Editing a minibinder against a Dyadobacter ECF sigma factor

An arginine on one of the target's helices stands out at this site: it is held by acidic and polar side chains of the starting binder while also lying against a phenylalanine. The target is an ECF-subfamily RNA polymerase sigma-70 factor from Dyadobacter, possibly just one domain of it, and the binder is a helical 68-residue miniprotein. Every structure and binding outcome here is a computer prediction, with no experiment behind it.

Target: MRKSILPDRELSLLLSEGCGEAFKILFERNYTTLVRVLGRYSQDPNQIQDWIQEIFAKIWENRDRLKEYEVENFTGYLVVSARNQALRFIEKRKQMDLVFQEHLSHMEIADNNLAESLDRDDLHDAYLVAVTKMPKRVQEAFFLNREKGLTYGKVAEELGTSVKTVEAQISQAMRILRKELTVFLK

Starting binder: SDPEENKEFLKQLLAYAKKAVAVFDSKLSQKQLSFVEKALKNGEFTNENVMKAIDLIKEVLEEIKKAQ

That arginine is R178. The binder's first helix runs past it toward L185, while its third helix lies across M174, R146 and L123. Each round edits the parent sequence, meaning the best design so far, and is compared with it. Edits are always in the binder, and residues numbered above 100 always belong to the target.

Round 1. The edits are L13M, A22K, K58F and E62D. L13 rests on L185 and K58 on L123, while A22 and E62 have no steady partner. It seems that this set is strongly favorable to predicted binding, and it becomes the parent sequence. The binder shifts, bringing Y16, V23 and L61 against L118. F58 spreads across L123, H124 and Y127, while M13, K22 and D62 only graze L185, L114 and R120, respectively. A ring plausibly covers that partly aromatic patch better than lysine, though no edit is tested alone.

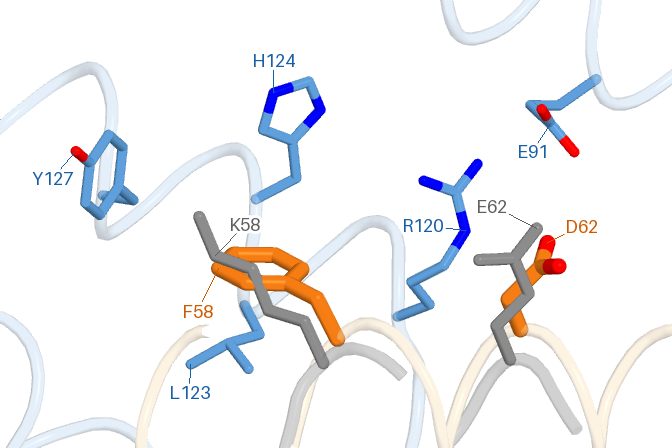
K58F and E62D near target R120, L123, H124 and Y127, with old side chains in gray, new ones in orange and target residues in blue. These views use one predicted model apiece and draw its polar contacts as dashes; the description keeps to bonds found in a majority of the models.

Round 2. Next come K19L, A20F, F24H and N47Y. K19 lies against L114 and L118, A20 brushes L118, F24 meets E108, and N47 sits on M174. The variant shows greatly reduced predicted binding and is dropped. The model cannot place it reliably, so there are no new contacts to read. Large rings at positions 20 and 47 might crowd the interface, but that is a guess.

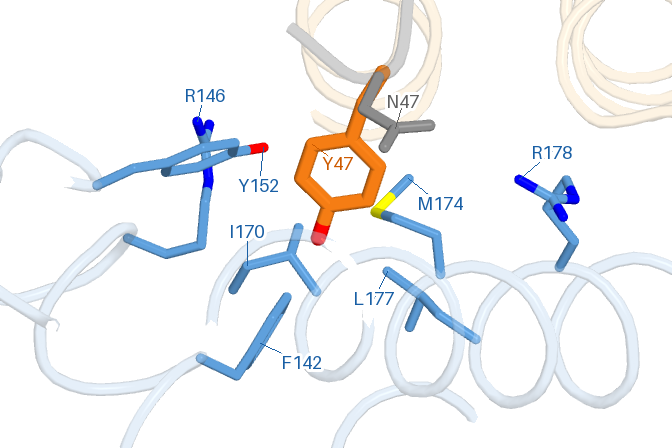
N47Y beside target Y152, I170 and M174.

Round 3. This round combines Y16F, K19L and A20L. Y16 bridges L118, F184 and L185, with K19 and A20 also near L118. The sequence containing these edits is predicted to bind far more loosely and is set aside. Its placement is uncertain. The edits strip away a hydroxyl and a charge and add bulk, so simply making this stretch greasier does not appear to suit the target, despite its leucines.

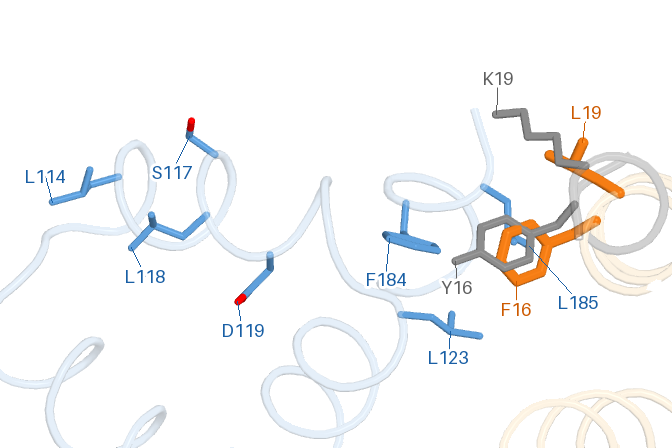
Y16F and K19L among target L114, S117, L118, F184 and L185.

Round 4. The edits are E5A, N6Q and L61I. E5 forms a salt bridge with R178, N6 hydrogen-bonds to it, and L61 nestles among L118, R120 and L123. With these changes, the binder ends up binding much worse in the model, so the parent sequence stays. No dependable arrangement emerges. Alanine cannot pair with arginine, glutamine changes the hydrogen bond's reach, and isoleucine branches closer to the backbone than leucine; any of these could contribute.

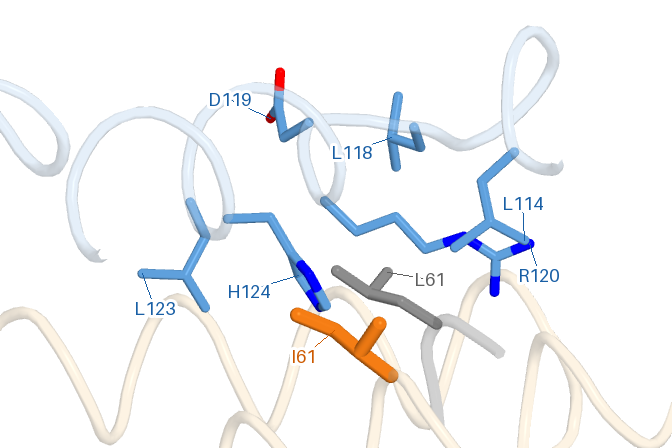
L61I near target L118, R120 and L123.

Round 5. Here the edits are Q32L, E48K and A67V, all at positions without steady target contact. It seems that the trio is favorable to predicted binding, and it is carried forward. The new side chains also stay off the target, but D62 now lies against R120 and forms a salt bridge with it. The benefit may be indirect, through the binder's fold or charge; the contacts do not show how.

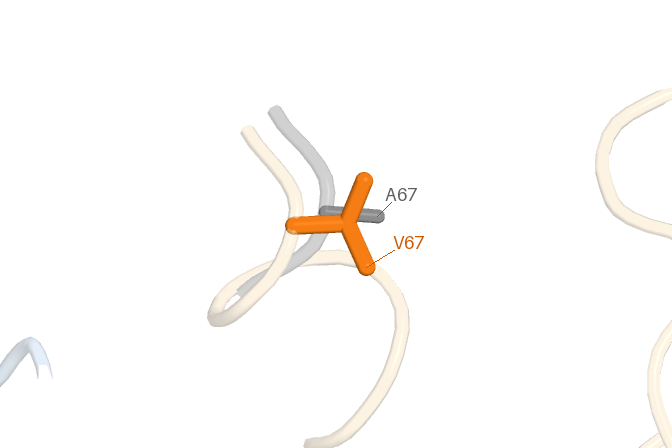
A67V, with no target residue close enough to be drawn.

Round 6. This round makes A39L and F58Y, plus V67A, which restores the original alanine. Only F58 touches the target, at L123, H124 and Y127. The variant shows improved predicted binding and becomes the parent sequence. Y58 keeps L123 and H124, trades Y127 for R120, and hydrogen-bonds to H124. Positions 39 and 67 remain out of contact. Tyrosine's combination of ring and hydroxyl is the likeliest explanation, though A39L or the reversion could help too.

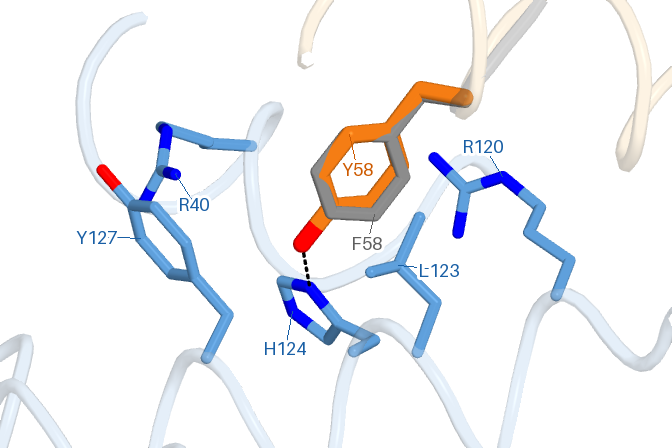
F58Y with target R120, L123, H124 and Y127.

Round 7. The edits are N6T, D62E and K66R, each fairly conservative. N6 hydrogen-bonds to R178, D62 pairs with R120, and K66 has no regular partner. The sequence containing them is expected to bind more loosely and is not kept. T6 and E62 preserve those interactions and R66 stays clear, but E5 no longer nestles against R178. Slightly altered geometry around the arginine may matter, although the contacts explain little here.

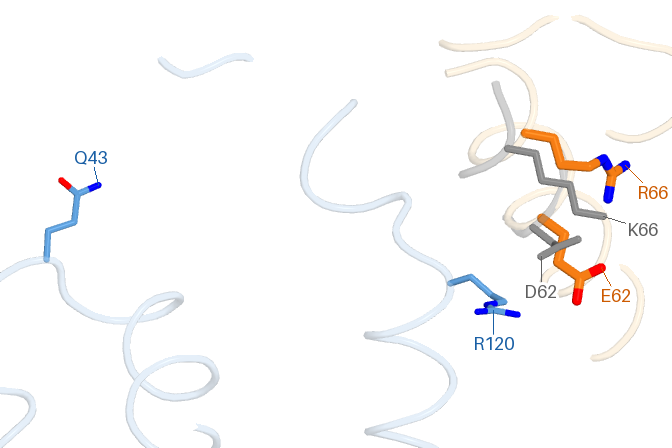
D62E and K66R near target Q43 and R120.

Round 8. Next are F9E, M13A and M51I. F9 covers R178, L181 and L185, M13 skims L185, and M51 reaches F142, R146, M174 and L177. With this set, the binder ends up with far worse predicted binding, and the parent sequence stands. The complex is too uncertain to inspect. Glutamate might look like a partner for R178, but it would put a charge against two leucines, and isoleucine lacks methionine's reach.

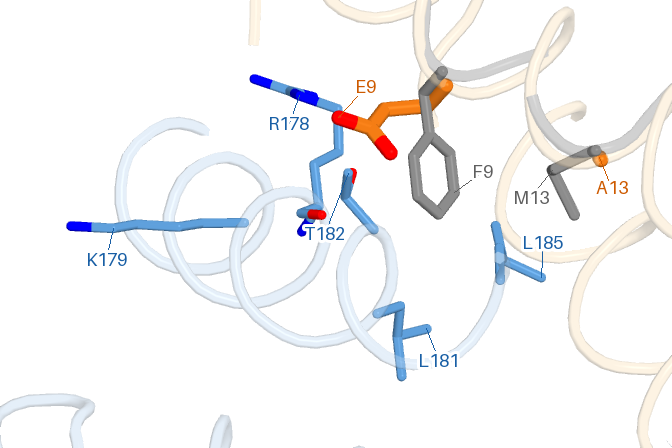
F9E and M13A facing target R178, L181, T182 and L185.

Round 9. This round brings M13H, V50T, Y58D and L61S. M13 is at the edge of L185, V50 touches M174, Y58 covers R120, L123 and H124, and L61 contacts L118, R120, L123 and F184. It seems that the combination is strongly unfavorable to predicted binding, so it is discarded. The model finds no convincing fit. Small polar residues at 58 and 61 would probably leave the hydrophobic surface around L123 poorly covered.

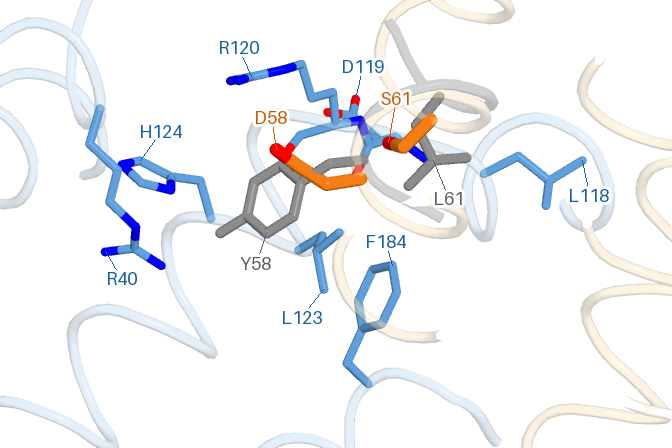
Y58D and L61S near target L118, R120, L123, H124 and F184.

Round 10. The edits are D2Q, M51Y and L61Y. D2 hydrogen-bonds to S171 and pairs with R178, M51 sits by F142 and L177, and L61 lies between L118 and L123. The variant shows reduced predicted binding and is dropped. Q2 still touches S171 but loses both bonds. Y51 gives up L177 and hydrogen-bonds to N145, while Y61 exchanges L118 and R120 for D122. N47 gains a hydrogen bond to Y152, yet Y16 loses S117 and L118, and K19 loses L114. The larger ring at 61 may displace that part of the target.

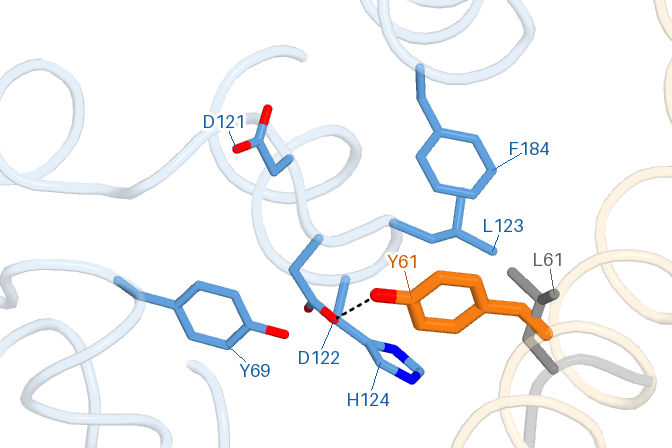
L61Y beside target D122, L123 and F184.

Round 11. Here we have E5N, F9A, M13R and I64Q. E5 and F9 both engage R178, F9 also covers L181 and L185, M13 brushes L185, and I64 touches L118. The sequence containing these edits is predicted to bind much more loosely and is not carried forward. No trustworthy complex results. Losing a salt bridge, an aromatic ring and a nonpolar contact together is a plausible cause, with their shares unknown.

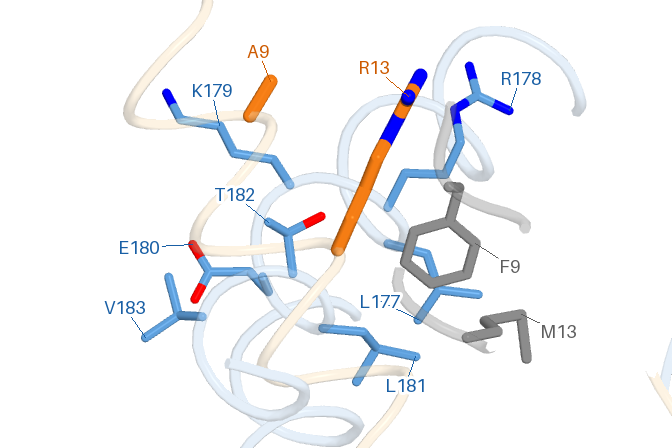
F9A and M13R near target R178, L181 and T182.

Round 12. The edits are D2Q, Y16I and A20S. D2 engages S171 and R178, and A20 grazes L118. In this parent sequence, Y16 hydrogen-bonds to the S117 backbone as well as touching L118, F184 and L185. The binder ends up binding far worse in the prediction, so nothing is kept. I16 retains the leucines but loses F184 and the hydrogen bond, and I64 comes off L118. Q2 bonds to the S171 backbone without the R178 salt bridge, while S20 still only grazes L118. Isoleucine probably replaces just part of what tyrosine does.

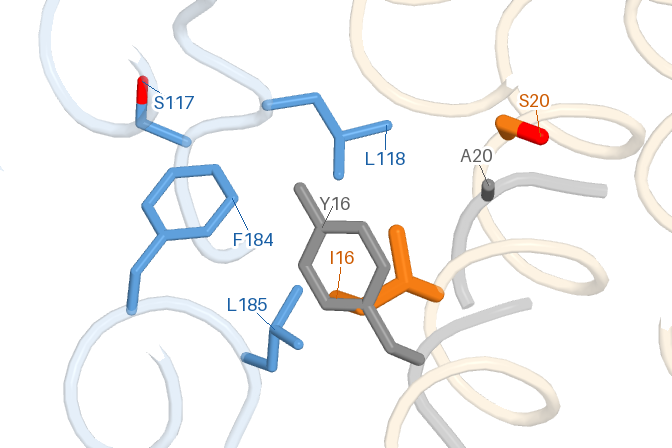
Y16I and A20S with target S117, L118, F184 and L185.

Round 13. This round combines D2Q, N47I and D62Y. D2 and D62 form salt bridges with R178 and R120, respectively, and N47 rests on M174. It seems that these edits are strongly unfavorable to predicted binding, and the parent sequence stays. Q2 hydrogen-bonds to S171 and R178, I47 adds I170, and Y62 leans on R120, but both salt bridges are gone. V23 and F24 find new partners, while Y16 and K19 lose their bonds to S117. The added contacts apparently do not replace the lost polar ones.

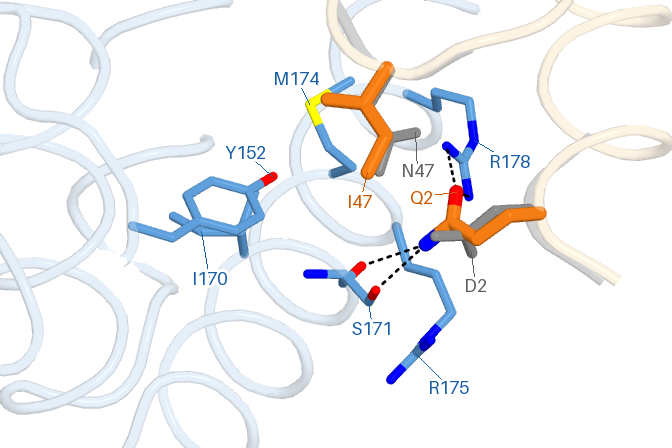
D2Q and N47I near target I170, S171, M174 and R178.

Round 14. Next come Y16M, A20Y and K66Y. Y16 links the S117 backbone with L118, F184 and L185, A20 lightly touches L118, and K66 is off the interface. The variant shows sharply reduced predicted binding and is set aside. Like isoleucine, M16 keeps only the leucines. Y20 lies on L118 and hydrogen-bonds to its backbone, but K19 loses L114 and S117, and V23 loses L114. Y66 finds no partner. A tyrosine one turn along seems a poor substitute and may push its neighbors off the target.

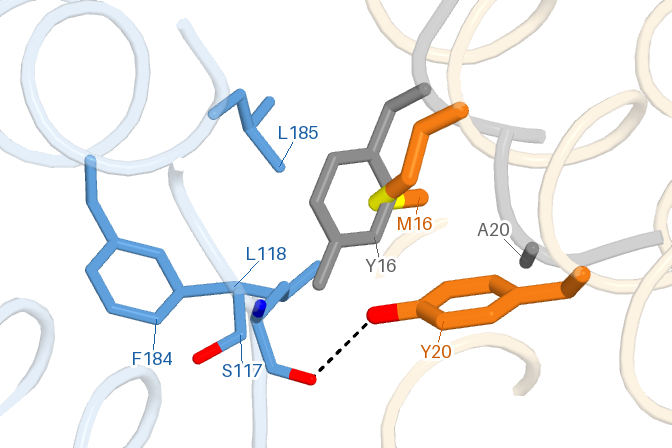
Y16M and A20Y beside target S117, L118, F184 and L185.

Round 15. The edits are D2S, Q12D and K19M. All the old residues make hydrogen bonds: D2 to S171, Q12 to T182 and K19 to S117. D2 also pairs with R178, and K19 touches L114. The sequence containing these edits is expected to bind far more loosely and is dropped. Where it sits is unresolved. Serine and aspartate may be too short to reach their partners, and methionine mimics lysine's chain without its hydrogen-bonding tip.

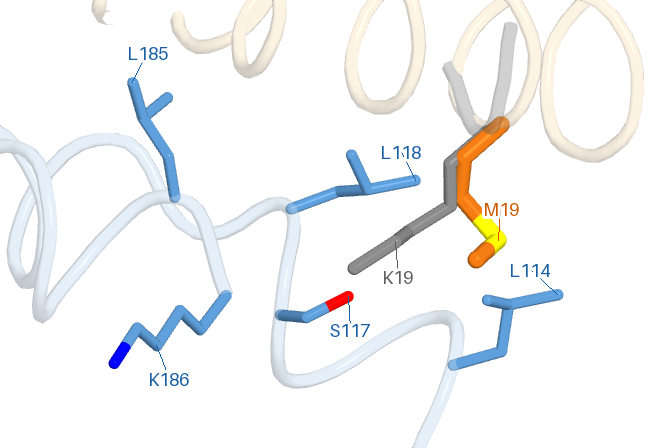
K19M near target L114, S117 and L118.

Round 16. This round makes F9I, M51V and L61Y. F9 reaches R178, L181 and L185, M51 reaches F142, R146, M174 and L177, and L61 meets L118, R120, L123 and F184. The binder ends up with much worse computed binding, leaving the parent sequence in place. I9 swaps L181 for T182, and V51 loses F142 and L177, suggesting that these branched residues underfill their sites. Y61 hydrogen-bonds to D122, but Y16 and K19 lose the same contacts as in round 10, which points toward the shared L61Y for that disturbance.

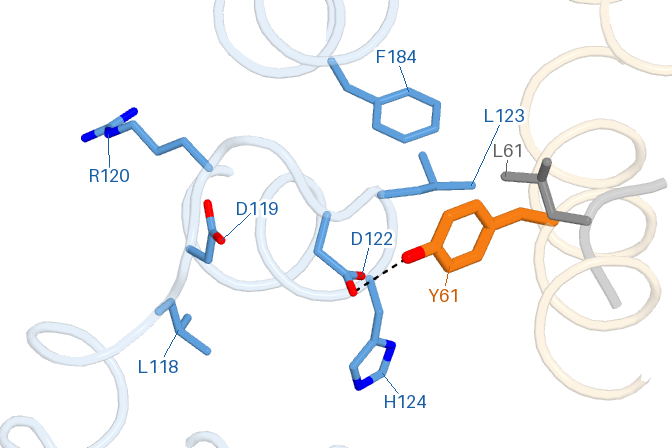
L61Y among target L118, D122, L123 and F184.

Round 17. The edits are Q12N, K19L and Y58V. Q12 hydrogen-bonds to T182, K19 to S117 and Y58 to H124, and each also lies against the target surface. It seems that this set is strongly unfavorable to predicted binding, so it is not kept. The binder shifts, leaving N12 and V58 with only glancing contacts and L19 with no steady one. Y16 also loses S117 and L118. Each replacement is shorter, so lost reach is a reasonable reading.

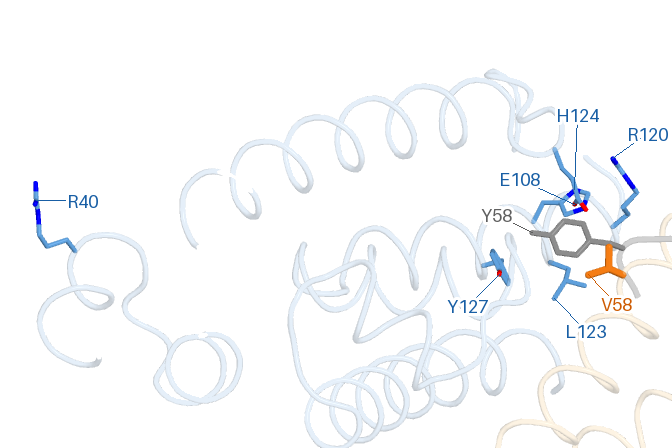
Y58V near target R120, L123, H124 and Y127.

Round 18. Here the edits are N6L, A20M, M51D and Y58L. N6 bonds to R178, A20 skims L118, M51 fills the space by F142, R146, M174 and L177, and Y58 bonds to H124 beside L123. The variant shows greatly reduced predicted binding and is discarded. The model gives it no reliable position. The leucines cannot make the old hydrogen bonds, and although R146 is nearby, aspartate at 51 would face mostly nonpolar neighbors.

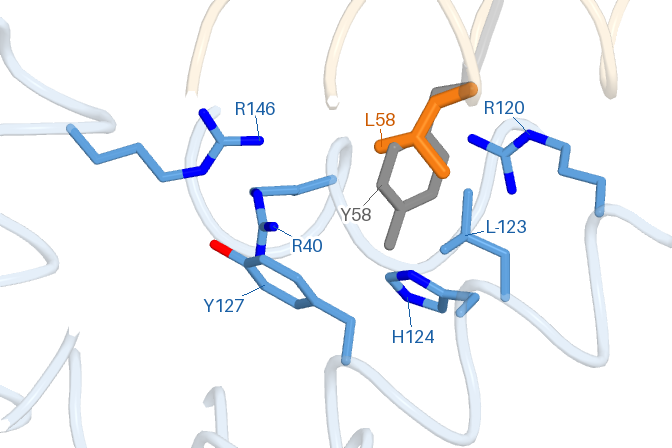
Y58L near target R120, L123, H124 and Y127.

The best design overall is the one from round 6. It carries L13M, A22K, Q32L, A39L, E48K, K58Y and E62D, is predicted to bind far better than the start, and has a confidently modelled interface.

Final binder: SDPEENKEFLKQMLAYAKKAVKVFDSKLSQKLLSFVEKLLKNGEFTNKNVMKAIDLIYEVLDEIKKAQ

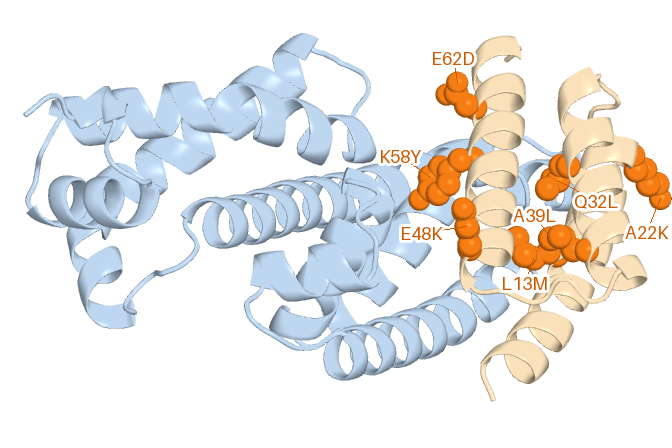
The whole final complex, with the target in pale blue, the binder in pale orange and side chains that differ from the start as orange spheres.

So what does this target want? Since edits always come in groups, the preferences at individual positions are inferences. The predictions favor a hydrophobic center: phenylalanine at 9 over L181 and L185, a long flexible methionine at 51 by F142 and L177, and leucine at 61 between L118 and L123, supported by V23, V50, I54, I57 and I64. They also favor tyrosines at 16 and 58, where a ring covers the surface and a hydroxyl can reach the S117 backbone or H124.

Around that center, the predictions favor matching the target's arginines, with D2, E5 and N6 at R178, D62 at R120, and D55, which is never varied, at R146. Long polar side chains at 12 and 19 reach T182 and S117, and K65 pairs with D121. The changes to avoid, going by these models, are shrinking or charging the hydrophobic anchors, adding bulk at 20 or 61, and trading salt bridges or hydrogen bonds for extra nonpolar contact.